Interviewer: The target is a 2Fe-2S iron-sulfur cluster-binding protein from Oscillatoriales, and the site is a largely polar surface of loops with adjoining helix.

The target sequence: MVLAKSGKEIAGNSGESILELVERAGVELPSSCRGGNCGTCKQQLLEGNVEYDSELPALSVSERQQGIILACSARPVGKVVIDA

The starting 84-residue minibinder: PLSERELERLFERMLELHRRHGMSPPQANFLYSEMRMFIRRRMREDPGLTREEYLRRFLRYAAAQDFTRDNFRAARRIVRDLLQ

Here is the predicted structure of the unmutated complex.
């Protein structure tokens, strides 16, 4: 995956969330509950797709339509770029 | 009933259709994530429906949500092509 503002590239492992991937690479993103129940891990998706295992009560339909993802819950599908 | 393998093929085809329709990255991810979450939830609640029945239920769900006009049109195009 790619962090667009820092320019960092991070190789993903199957099954890891975006937050887990970036933390493993030494990058900090906002997170509080890690469960997707609060909005602290919101990130802007710039390219690619993500998937989730559960519904996202912390994201409104409007936010999801804008490309906002929950990094603590989202897993990348192929290559993704976020505005971080 | 819809198998996990059939479901994987459905989502793989959806990603191809996003490229063919020239969707923006936020739109493509939104529709992919929404449809995947909806269908997996519906399969847990109402197992045994056909692929067509799950997809048509997704459109009813999308019509009841605050999808933008463009996103709802895109959802209809994607479902139409997935049913072919």

How do they meet?

Designer: Mainly through the binder's second helix, which lies across target residues Leu45 to Gln65. All structures and binding outcomes here are computed, not measured. Each design mutates the best so far, called the template.

Interviewer: Would P26V with E34D loosen the binder's grip?

Designer: No, its predicted grip tightens, making this the template. In helix 2, Val26 rests against target Gln66 and Gly67, which proline only grazed. Asp34 keeps the salt bridge to target Arg64 and adds packing. Either closer fit could help.

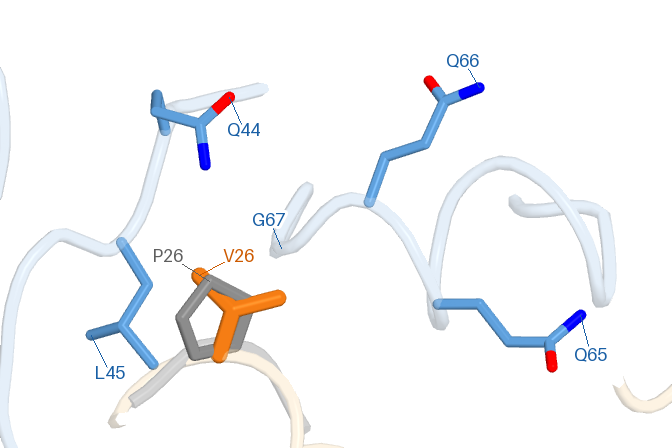
P26V, old side chain gray and new orange, with target Gln65, Gln66 and Gly67 in blue. Dashes in these pictures mark polar contacts in a single prediction; the text goes by what most predictions agree on, which may be fewer bonds.

Interviewer: Do R36N and Q65D improve affinity?

Designer: No, predicted affinity drops. In helix 2, Asn36 offers target Glu51 only a hydrogen bond, probably a poor trade for arginine's packing and salt bridge. Binder loop residue 65 still just brushes target Val61.

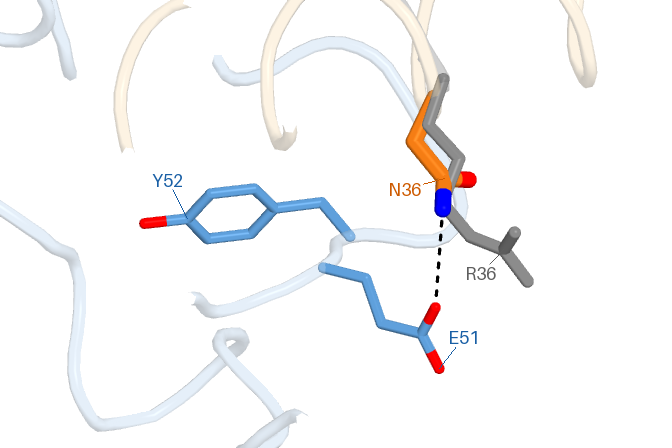
R36N beside target Glu51 and Tyr52.

Interviewer: How does binding shift with F30K and S33W?

Designer: Predicted binding falls sharply, with no reliable placement of the binder. In the template's helix 2, Phe30 lies against target Arg64 and Gln65, and Ser33 hydrogen-bonds to target Val50's backbone. Lysine may repel that arginine, and tryptophan may not fit.

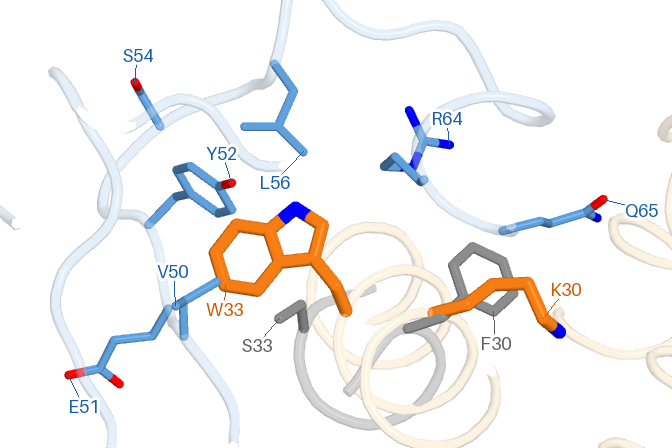
F30K and S33W near target Val50, Tyr52 and Arg64.

Interviewer: Would D34E with R57E cost any grip?

Designer: No, the modelled grip stays about the same, and the template stands. Binder Glu34 keeps the bridge to target Arg64 without the packing, while helix 3's residue 57 makes no lasting contact. That suggests Val26 drove the earlier gain.

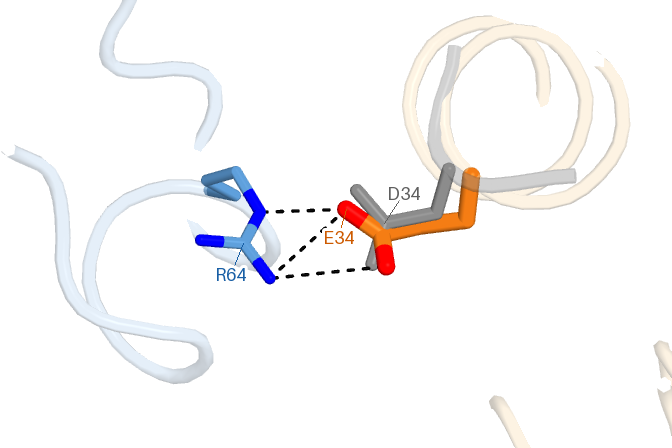
D34E beside target Arg64.

Interviewer: Is affinity better with Y32L and D66N?

Designer: No, computed affinity drops. In helix 2, Leu32 touches target Asn49 but loses tyrosine's reach to Val77, and neighboring contacts fall away. Binder loop residue 66 keeps its backbone hydrogen bond to target Gln65, so the missing ring seems the likelier cause.

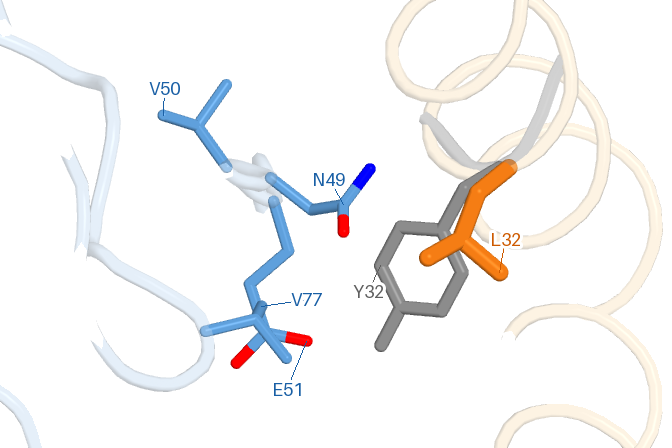
Y32L near target Asn49 and Val77.

Interviewer: Which way does binding move with S24T, L31I and R36W?

Designer: Upward in the prediction, and all three enter the template. Binder Trp36 gives up the salt bridge to target Glu51 but still lies against it, and hydrogen-bonds to target Tyr52's backbone. Removing a positive charge near target Arg75 may also help. Binder residues 24 and 31 make no stable contact before or after.

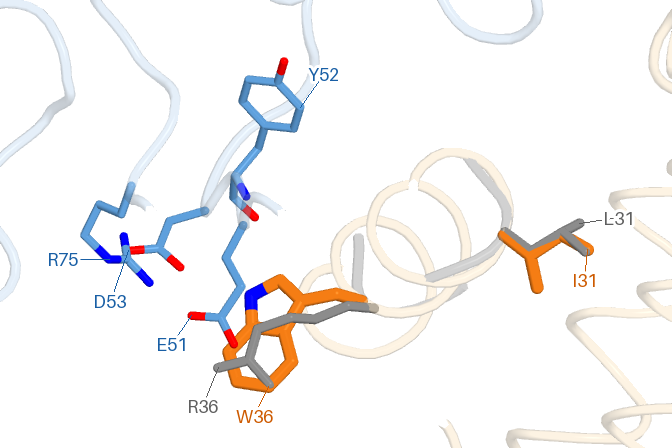
R36W and L31I, with target Glu51, Tyr52 and Arg75.

Interviewer: Would the grip weaken with A28G and R40E?

Designer: Yes, the predicted grip loosens greatly, and no dependable complex emerges. In helix 2, Ala28 only skimmed target Asn49 and Arg40 had no steady partner, so contacts explain little. Glycine may destabilize the helix, or glutamate may repel target Asp53.

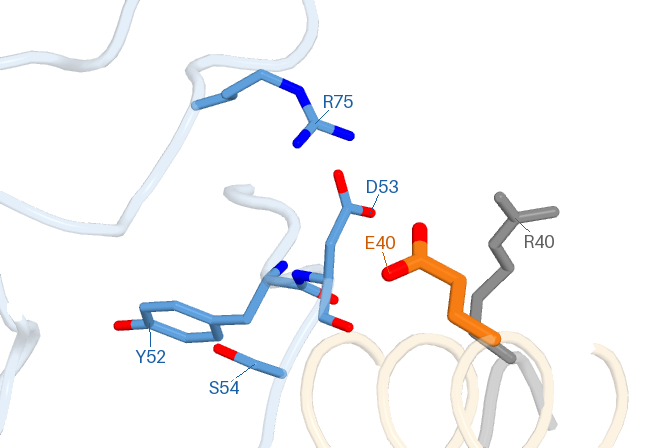
R40E laid onto the template's pose, near target Asp53.

Interviewer: Do Y32R and S33V raise affinity?

Designer: No, expected affinity drops steeply. Binder Arg32 contacts target Asn49 but loses tyrosine's hold on Glu51 and Val77. Binder Val33 meets target Val50 and Tyr52 as serine did, yet neighboring Trp36 loses its contacts. Either mutation could unsettle this patch.

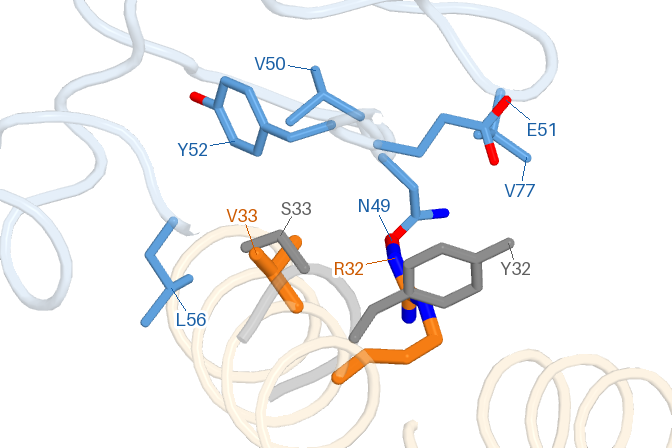
Y32R and S33V among target Asn49, Val50, Tyr52 and Val77.

Interviewer: What shift, if any, follows Q65F, F67S and T68H?

Designer: A large downward one in predicted binding, with the pose left uncertain. In this binder loop, residue 65 grazed target Val61, Phe67 leaned on it, and Thr68 made a backbone hydrogen bond to target Gln65. Lost hydrophobic contact or a reshaped loop could be responsible.

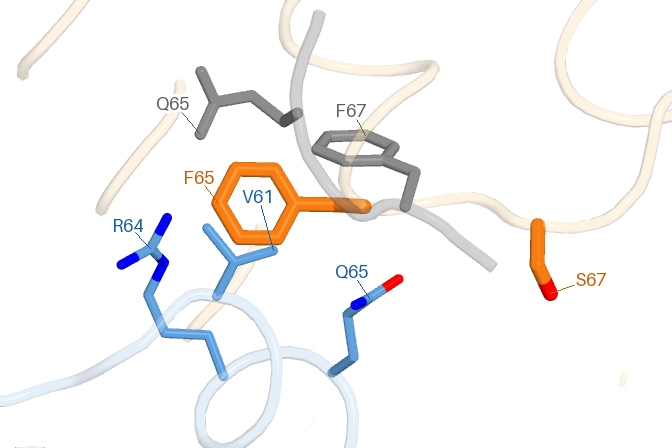
Q65F and F67S laid onto the template's pose, near target Val61 and Gln65.

Interviewer: Would S33T, R40K and N71Y loosen the hold?

Designer: Yes, the modelled hold loosens greatly, leaving no trustworthy pose. Threonine's extra methyl may crowd target Val50 and Tyr52, where serine fitted. In helix 4, Tyr71 may forfeit asparagine's hydrogen bond to target Gln65. Their effects can't be separated from R40K's.

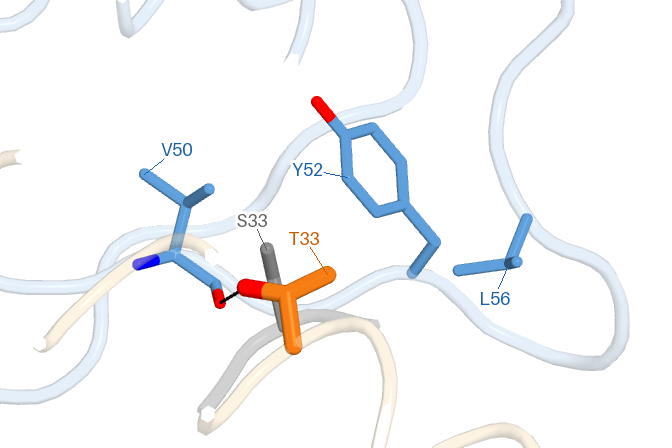
S33T near target Val50, Tyr52 and Leu56.

Interviewer: Does affinity improve with E8R, A28G and Q65E?

Designer: Yes, predicted affinity improves, and this becomes the template. In helix 1, Arg8 forms a salt bridge to target Glu51 where glutamate had no partner, despite target Arg75 nearby. Binder residues 28 and 65 remain marginal contacts. Binder Trp36 moves its hydrogen bond to target Asp53, which also pairs with binder Arg40. Since Gly28 is tolerated here, R40E probably caused that earlier loss.

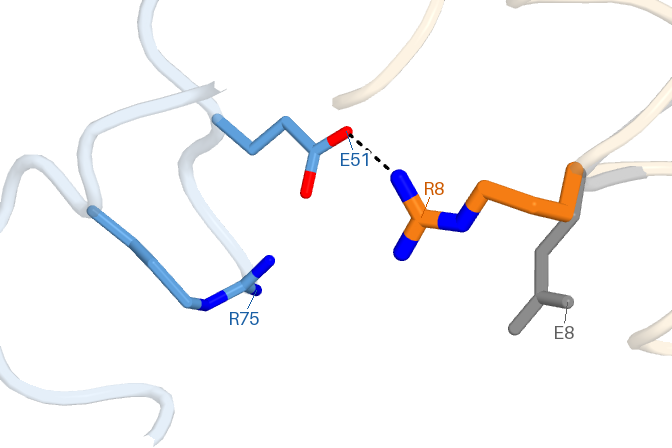
E8R beside target Glu51 and Arg75.

Interviewer: How does binding respond to V26I, D34E and W36R?

Designer: Computed binding shifts downward. Binder Ile26 keeps valine's contacts, and Glu34 retains only the bridge to target Arg64. Binder Arg36 bridges to target Glu51, but sits near target Arg75, and binder Arg8 loses its bridge. The two binder arginines may compete for one carboxylate.

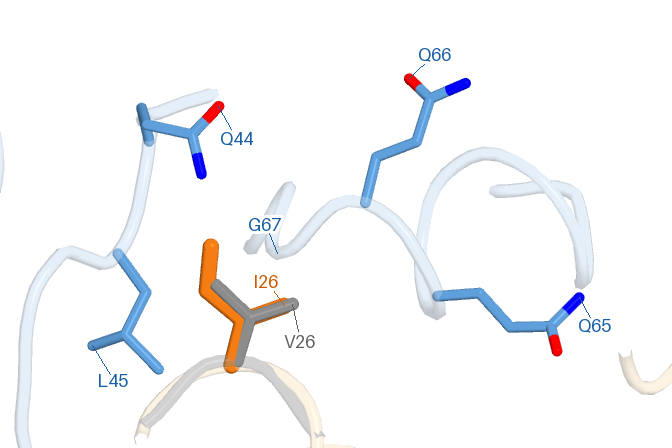
V26I beside target Gln66 and Gly67.

Interviewer: Would V26I and D34E lose grip alongside D66G instead?

Designer: No, the predicted grip is about the same, so the template stays. All three positions keep their contacts, including binder Gly66's backbone bond to target Gln65, though some lapse elsewhere. This points to W36R as the previous design's liability.

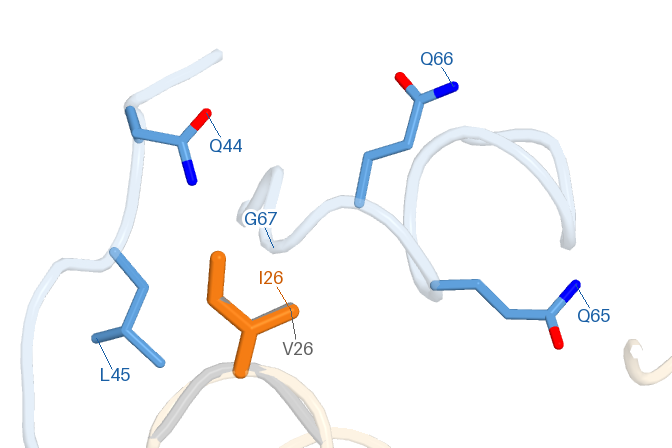
V26I near target Gln65, Gln66 and Gly67.

Interviewer: Do G28M, F30Y and R44K improve affinity?

Designer: No, modelled affinity drops sharply. Binder Tyr30 loses phenylalanine's contact with target Val61, perhaps because its hydroxyl fits poorly. Further along helix 2, Lys44 loses arginine's hydrogen bond to the backbone of target Asp53, which binder Trp36 and Arg40 also release. Binder Met28, like glycine, hardly reaches target Asn49.

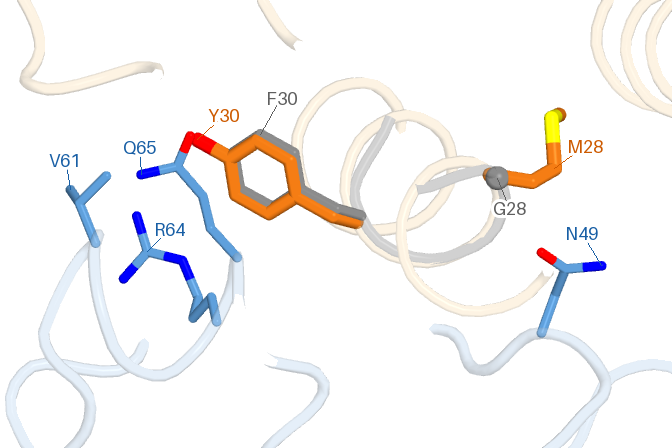
F30Y and G28M near target Asn49, Val61 and Arg64.

Interviewer: Where does binding go with F30V, M37A and T68I?

Designer: Far downward in the prediction, with no credible pose. Binder Phe30 covered target Val61, Arg64 and Gln65, and helix 2's Met37 met target Leu56, so shrinking both probably leaves gaps. Isoleucine might also disturb the loop's backbone bond to target Gln65.

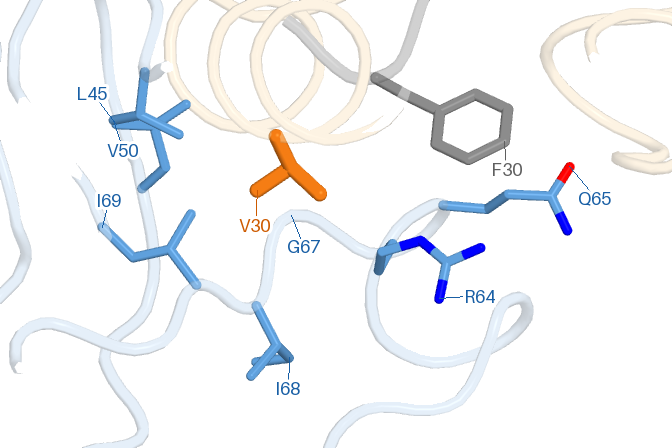
F30V laid onto the template's pose, near target Arg64 and Gln65.

Interviewer: Would S33D with R44H weaken the grip?

Designer: Yes, the expected grip loosens greatly, and the binder's placement is unresolved. Replacing serine with aspartate may bury a charge against target Val50 and Tyr52, while histidine may lack arginine's reach to target Asp53.

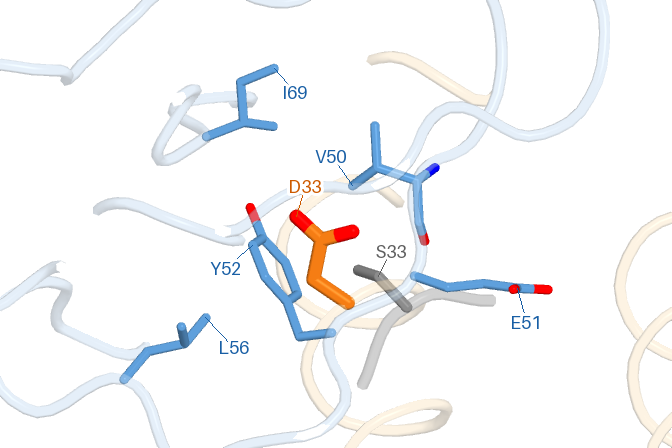
S33D laid onto the template's pose, near target Val50, Glu51 and Tyr52.

Interviewer: Which design is best overall?

Designer: The one carrying E8R, S24T, P26V, A28G, L31I, E34D, R36W and Q65E. It is predicted to bind far better than the start, with a confidently modelled interface.

Its sequence: PLSERELRRLFERMLELHRRHGMTPVQGNFIYSDMWMFIRRRMREDPGLTREEYLRRFLRYAAAEDFTRDNFRAARRIVRDLLQ

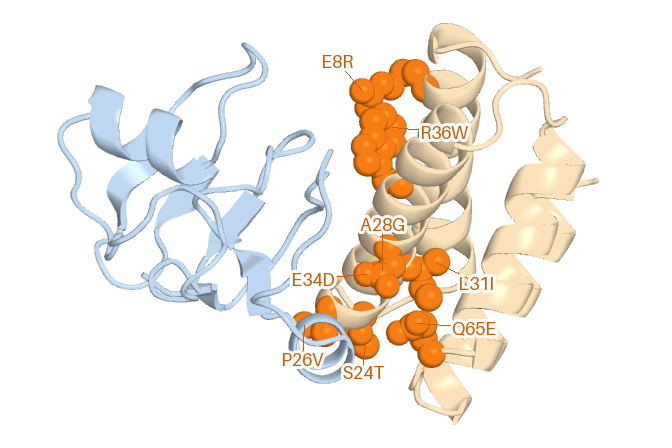
The final complex, target pale blue and binder pale orange, with side chains that differ from the start as orange spheres.

Interviewer: What does this target want from a binder?

Designer: The predictions favor a closely fitted helix 2, though combined mutations make individual roles inferences. That means valine or isoleucine at 26 against target Gln66 and Gly67, aromatic Phe30, Tyr32 and Trp36, a small serine at 33, and hydrophobic Met37 on target Leu56.

Around that core, they favor complementary charges: binder Arg8 for target Glu51, Arg40 and Arg44 for target Asp53, Arg41 for target Glu55, and either acid at 34 for target Arg64. Binder Phe67 covers target Val61, while the loop backbone and binder Asn71 hydrogen-bond to target Gln65.

They disfavor designs that replace the binder's rings at 30 or 32, enlarge 33, restore arginine at 36, put an acid at 40, or extensively rework the loop around Phe67.